# Minibinder mutations against a cyclophilin TM1367-like protein

The target is a cyclophilin TM1367-like domain-containing protein from Chloroflexota.

Target sequence: MSDKKIVIQTGDITLNAILFDTSTANKIFNQLPITSLGNRWGDEIYFSIDISDELKDESTDLFNVGDLAFWPPGNAFCIFWGPTPASEKDEIRAASPANLIGQIIDNPLELSSISSGEEIIIKVSE

Starting binder sequence: NSPEVRKLFEEILKLIREGKLAGMSAEDQVAVMPFLSLVSEGEPPSPEQVAKVEAVKAAMEAQ

Every structure and binding effect described here is a computational prediction, not a measurement.

## A26P/Q29R/V30R

The starting binder serves as the reference. On its helix 2, A26 rests on target P73, Q29 and V30 lie against target W71 and P73, and Q29 hydrogen-bonds to target S96. The binder bearing A26P/Q29R/V30R is predicted to stick far worse than the reference. No reliable binding mode emerges. The long, charged arginines plausibly suit this nonpolar patch poorly, though the proline may also contribute.

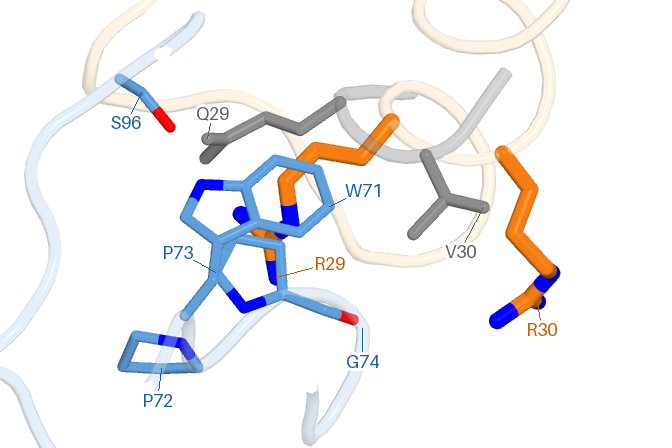
Q29R and V30R laid onto the reference pose near target W71, P73 and S96, with old side chains gray, new ones orange and target residues blue. Each close-up shows one of several predicted models, with close polar atoms joined by dashes; some don't hold up in repeat predictions, and the text doesn't count them.

## I16P/V30Q/L36Q

Binder I16 contacts target A95, V30 contacts target W71 and P73, and L36 leans on target W41. Assessed by computation, I16P/V30Q/L36Q greatly underperforms the reference. The mutant cannot be placed reliably on the target. Proline probably disrupts helix 1 while the glutamines make hydrophobic contacts polar, but these effects cannot be separated.

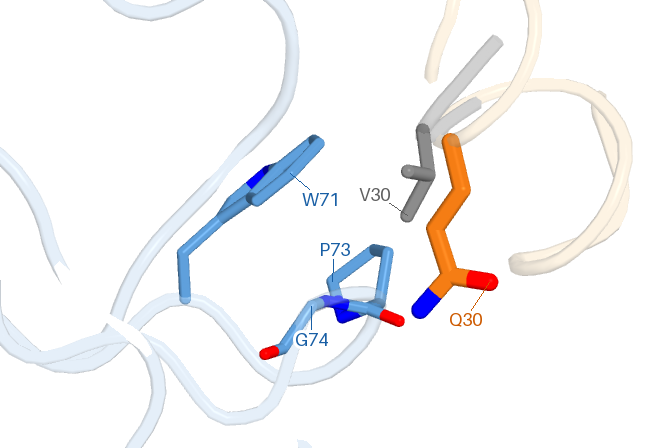
V30Q laid onto the reference pose, beside target W71, P73 and G74.

## L36Y

Binder L36, on helix 2, sits against target W41. The L36Y variant loses a great deal of predicted affinity. The tyrosine still meets W41, and binder S37 gains a hydrogen bond to the backbone of target R40, so the contacts do not explain the loss. Leucine's shape may simply fit the tryptophan better.

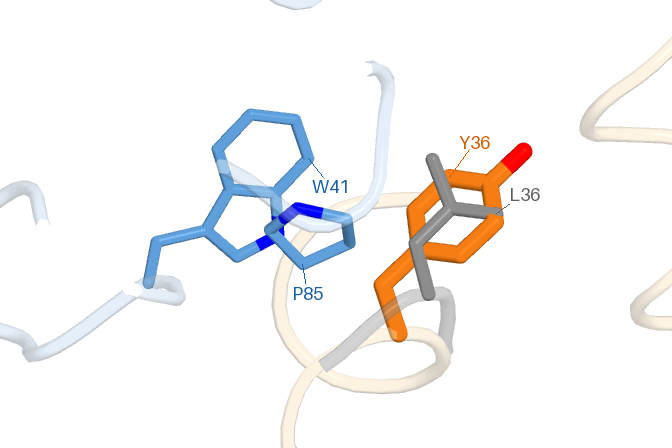
L36Y with target W41 and P85.

## S40D

Binder S40, near the end of helix 2, touches target P85. For the S40D variant, modelled binding is stronger than that of the reference, and this mutant becomes the new reference.

The aspartate keeps the P85 contact, reaches target W41 and hydrogen-bonds to the backbone of target G42. On helix 1, binder F9 and L13 settle against target P85, and binder R17 bonds to its backbone. In exchange, R17 loses its salt bridge to target E88, binder V30 leaves target W71, and binder M33 loses its backbone hydrogen bond to target W41. The slightly larger side chain likely helps by spanning the target loops that carry G42 and P85.

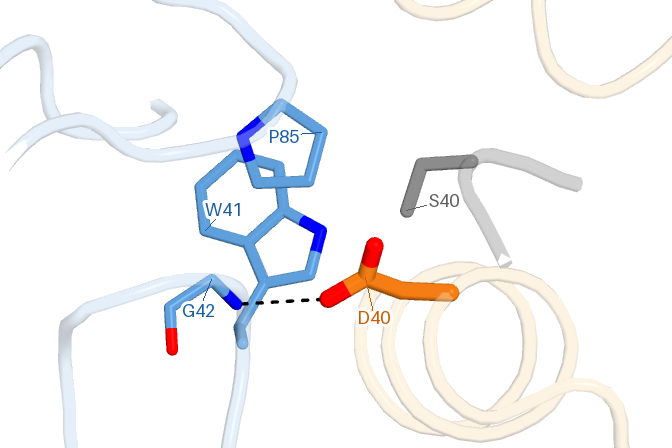
S40D with target W41, G42 and P85.

## R17L/A26Q/E41R

Binder R17 hydrogen-bonds to the backbone of target P85 and A86 and lies along A86 and E88. Binder A26 touches target P73, and binder E41 hydrogen-bonds to target S116. The binder bearing R17L/A26Q/E41R is expected to stick much worse than the reference.

L17 contacts target E88 and R93, Q26 stays on target P73, and R41 still bonds to target S116. Binder S37 loses its bond to target R40. Leucine cannot replace arginine's side-chain hydrogen bonds, a plausible cost that this mutant does not isolate.

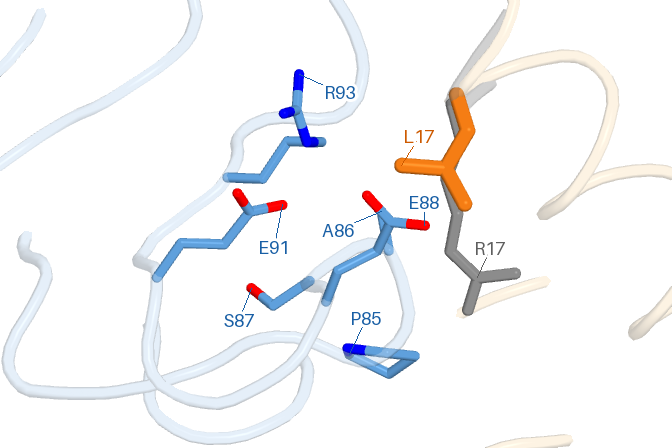
R17L with target P85, A86, E88 and R93.

## L13V/L36F/E41V

Binder L13 covers target P85 and A86, L36 meets target W41, and E41 bonds to target S116. On assessment, L13V/L36F/E41V falls far below the reference in predicted binding. V13 and V41 make no lasting contact, and F36 only grazes target W41. The binder shifts, and its R17 loses its bond to target P85. Shortening two side chains while enlarging another probably unseats the helices.

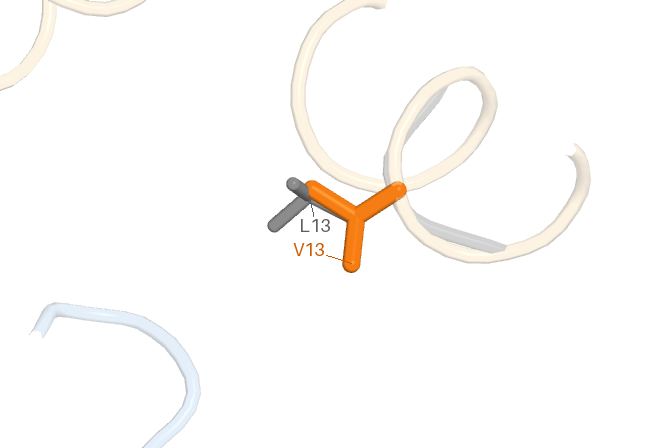
L13V with the old binder laid onto the new pose and no target residue close enough to draw.

## A26E

Binder A26, at the start of helix 2, rests on target P73. The A26E variant shows a large loss of computed affinity. The glutamate only brushes target N75, and the binder moves: its L13 trades target P85 for W41, and its R17 loses contacts with target P85 and E88. The space beside P73 seems to suit a small side chain, although charge could also matter.

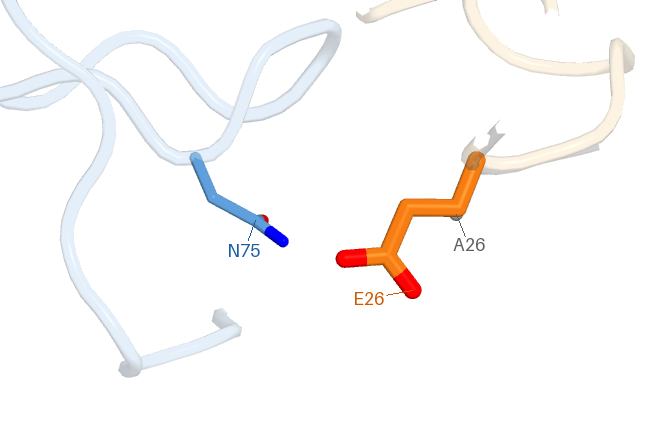
A26E near target N75, with the old binder laid onto the new pose.

## R17K/S37V/D40A

Binder R17 hydrogen-bonds to the target backbone at P85 and A86, S37 to target Y46 and the R40 backbone, and D40 to the backbone of target G42. Predicted binding of the R17K/S37V/D40A variant is far weaker than that of the reference.

K17 lies against target A86 and E88, V37 meets target W41 and Y46, and A40 scarcely reaches target W41 and P85. None keeps its predecessor's hydrogen bonds, and their combined loss is a likely cause.

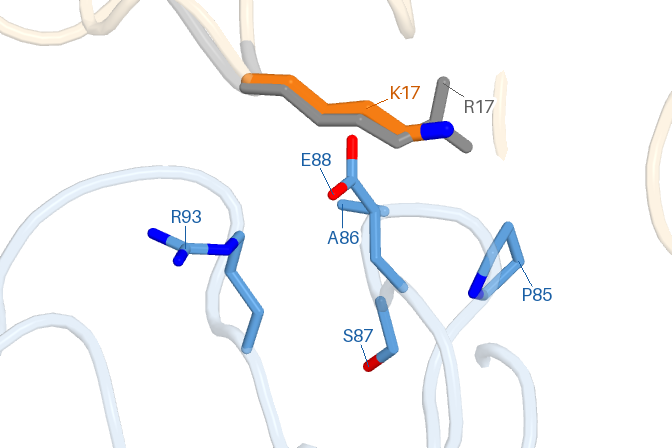
R17K with target P85, A86, S87 and E88.

## L36M

Binder L36 presents a branched hydrophobic side chain to target W41. The binder bearing L36M is predicted to hold the target far less well than the reference. Methionine keeps the W41 contact, and binder E41 gains a bond to the backbone of target S116, so the contacts leave the drop unexplained. Taken with L36Y, it suggests that leucine's shape matters beyond its hydrophobicity.

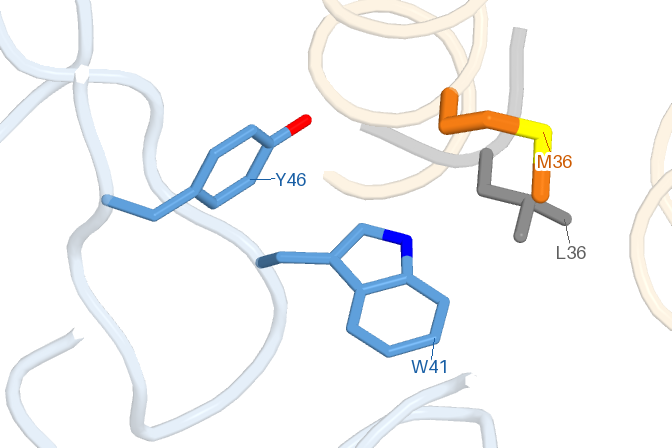
L36M with target W41 and Y46.

## A26Q

The methyl group of binder A26 lies by target P73. Assessed alone, A26Q underperforms the reference by a wide margin in the prediction. Glutamine still touches P73, and the contacts offer no clear cause. Since neutral glutamine and charged glutamate both fare badly, size is the likelier problem. This mutation could by itself account for the R17L/A26Q/E41R result.

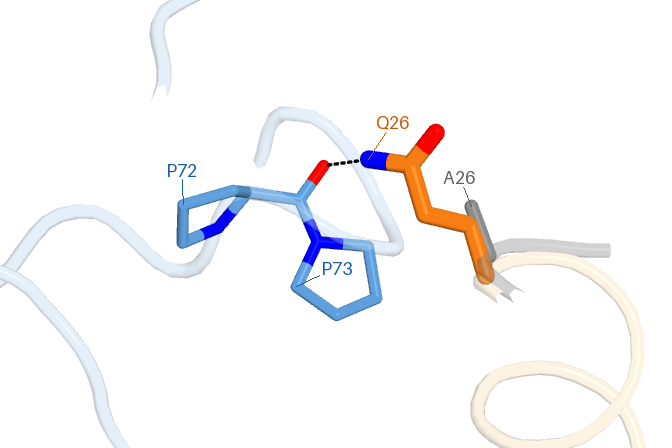
A26Q with target P72 and P73.

## M33L

Binder M33, midway along helix 2, nestles among target W41, Y46, W71 and A95, with a backbone hydrogen bond to Y46. The M33L variant loses much of its predicted affinity. No dependable bound arrangement is found. Leucine is also hydrophobic, but shorter and branched, so it may be unable to thread between the aromatic rings.

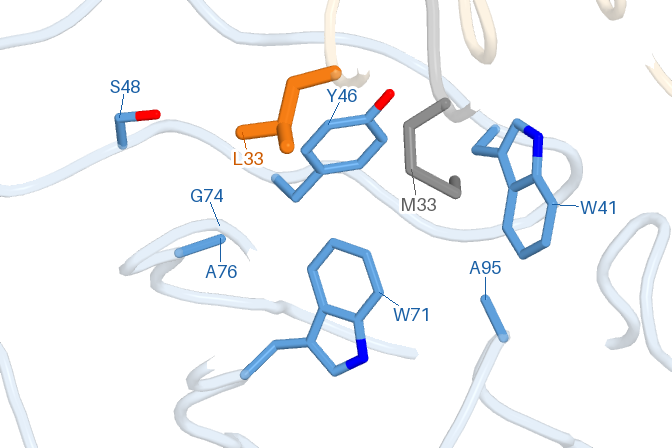
M33L with target W41, Y46, W71 and A95.

## L13M/I16Y/V30F

Binder L13 contacts target P85 and A86, I16 target A95, and V30 target P73. The L13M/I16Y/V30F variant has far weaker modelled binding than the reference. Its position on the target is uncertain, so no new contacts can be assigned. Aromatic rings may overfill sites that hold compact aliphatic residues, though no single mutation can be blamed.

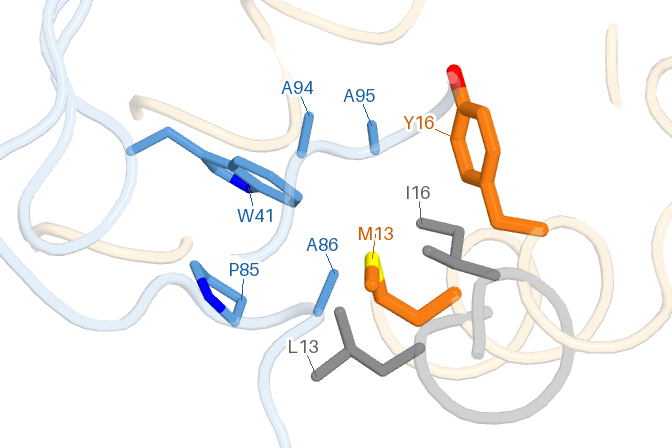
L13M and I16Y with target W41, P85, A86 and A95.

## D40Y

Binder D40 touches target W41 and P85 and bonds to the backbone of target G42. The binder bearing D40Y is predicted to stick about as well as the reference, which keeps D40.

Tyrosine lies across target G42, T84 and P85. Binder V30 regains target W71 and binder M33 its backbone bond to target W41, while binder F9 and L13 leave target P85. These changes appear to balance. Reaching both G42 and P85 may matter more here than carrying a negative charge.

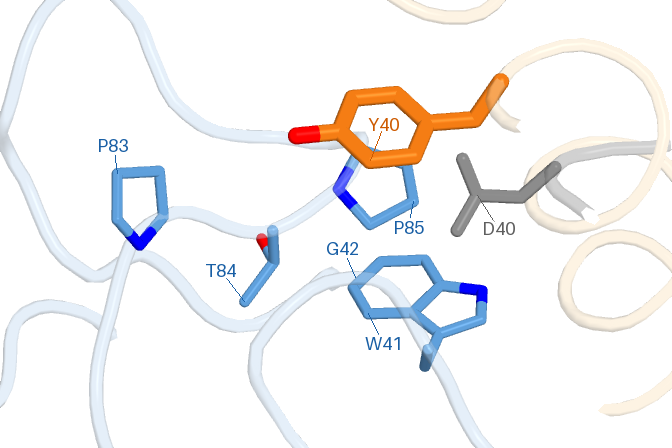
D40Y with target W41, G42, T84 and P85.

## I16F/L21V/A22S

Binder I16 and the loop residue L21 both contact target A95, while binder A22 skims target S96 and P97. Assessed together, these mutations are computed to perform far below the reference. The binder shifts, putting F16 on target W71 and P73 and V21 on P73, with S22 making no stable contact. Binder L13 leaves target P85 and A86. Reshaping the pair that covers A95 plausibly lets the binder slide.

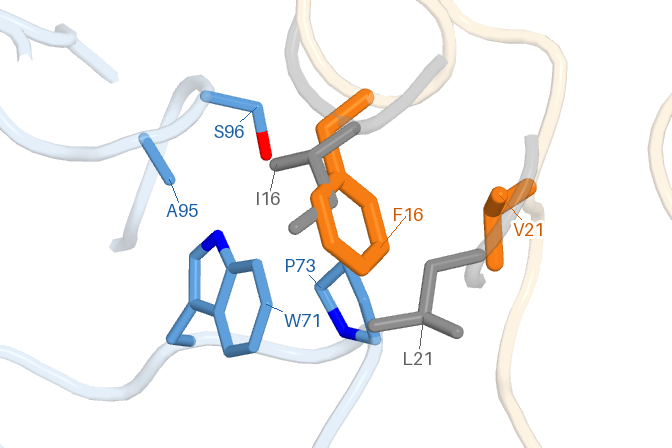
I16F and L21V near target W71, P73 and A95, with the old binder laid onto the new pose.

## I16L

Binder I16, on helix 1, sits against target A95. The I16L variant suffers a large drop in predicted affinity. Leucine lands on target W71 and P73, as phenylalanine does, and binder L13 moves from target P85 and A86 to W41 as the pose shifts. Because leucine and isoleucine are isomers, branching close to the backbone probably helps seat this helix over A95.

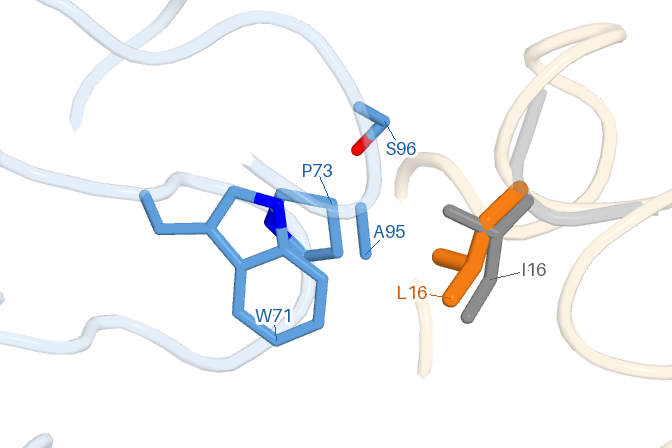
I16L near target W71, P73 and A95, with the old binder laid onto the new pose.

## F9D/A22S/V30D

Binder F9 touches target P85, A22 lightly meets target S96 and P97, and V30 rests on target P73. For F9D/A22S/V30D, computed binding is much weaker than that of the reference.

D9 has no steady partner, S22 grazes target P73, and D30 grazes target S48. In the shifted pose, binder R17 forms a salt bridge with target D61, and binder L13 leaves target P85 and A86. A carboxylate facing the nonpolar P73 patch is a plausible cause, but is not tested alone.

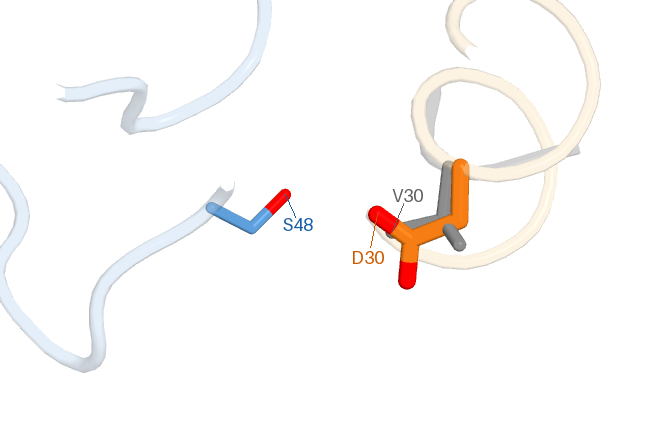
V30D near target S48, with the old binder laid onto the new pose.

## R6Q

Binder R6, early in helix 1, has no persistent contact with the target. The binder bearing R6Q is expected to stick about as well as the reference. Glutamine makes no lasting contact either, consistent with a position outside the interface. The reference keeps R6.

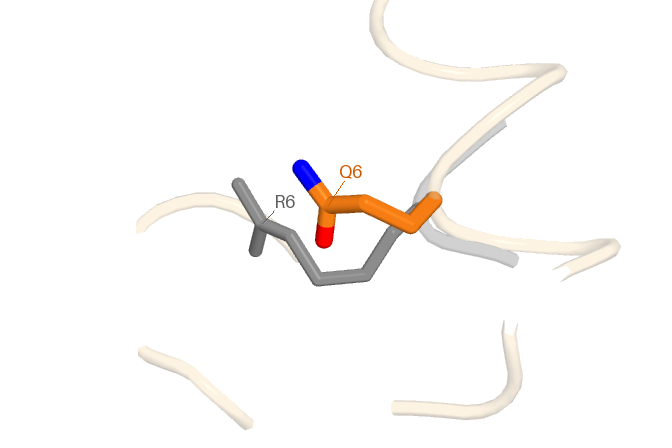
R6Q, with no target residue near enough to draw.

## F9E/M33Q/P34I

Binder F9 contacts target P85, M33 sits among target W41, Y46, W71 and A95, and P34 just reaches target Y46. Assessed as a set, F9E/M33Q/P34I outperforms the reference in predicted binding, and all three mutations are carried forward.

Q33 stays against target W41, Y46 and W71, E9 makes no steady contact, and I34 only brushes target Y46. Binder V30 regains target W71, while binder S37 loses its bond to target R40. Unlike leucine, glutamine has a slender stem resembling methionine's, which may let it fit between the rings. Removing proline may also steady helix 2. The contacts do not clearly explain the gain, and no one mutation can be credited.

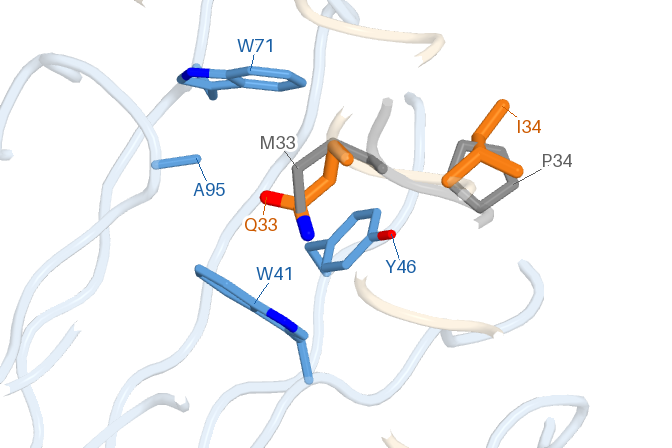
M33Q and P34I with target W41, Y46, W71 and A95.

## The resulting binder

The best design overall is F9E/M33Q/P34I/S40D. It is predicted to bind far better than the starting binder, and its interface is modelled with confidence.

Final binder sequence: NSPEVRKLEEEILKLIREGKLAGMSAEDQVAVQIFLSLVDEGEPPSPEQVAKVEAVKAAMEAQ

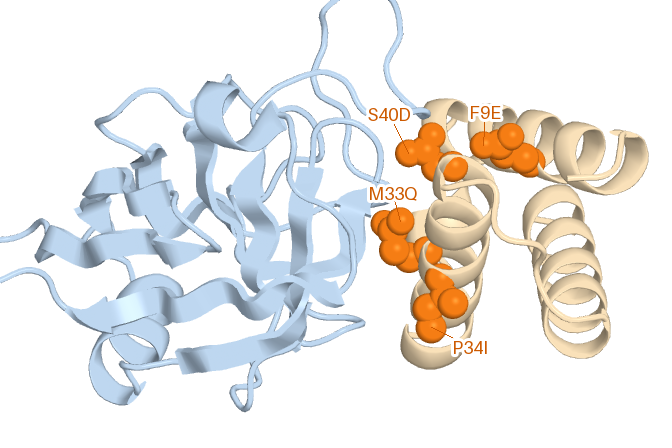
The whole final complex, with the target pale blue, the binder pale orange and the side chains that differ from the start as orange spheres.

## What this target wants from a binder

The predictions favor a helix laid across target W41, Y46, W71 and P73 with closely matched side chains. Binder position 33 suits a long, flexible residue, methionine or glutamine, with glutamine seen only alongside F9E and P34I. Position 36 favors leucine against target W41, and position 26 a small alanine against target P73. Binder Q29 and V30 cover target W71 and P73, although both are varied only in combinations.

At the edge of this patch, the predictions favor a residue at binder position 40 that reaches target G42 and P85, with aspartate and tyrosine about equal. On helix 1, they favor isoleucine at 16, which joins binder L21 over target A95. The best design also keeps L13 and R17 on target P85 and A86, and hydrogen bonds from S37 to target Y46 and from E41 to target S116, though their individual worth is untested.

The predictions argue against larger residues at binder position 26 and, less directly, against charge or bulk at 30 and removing several hydrogen bonds at once. They also warn against assuming that hydrophobic residues are interchangeable: I16L, M33L and L36M each look conservative, yet each sharply weakens modelled binding.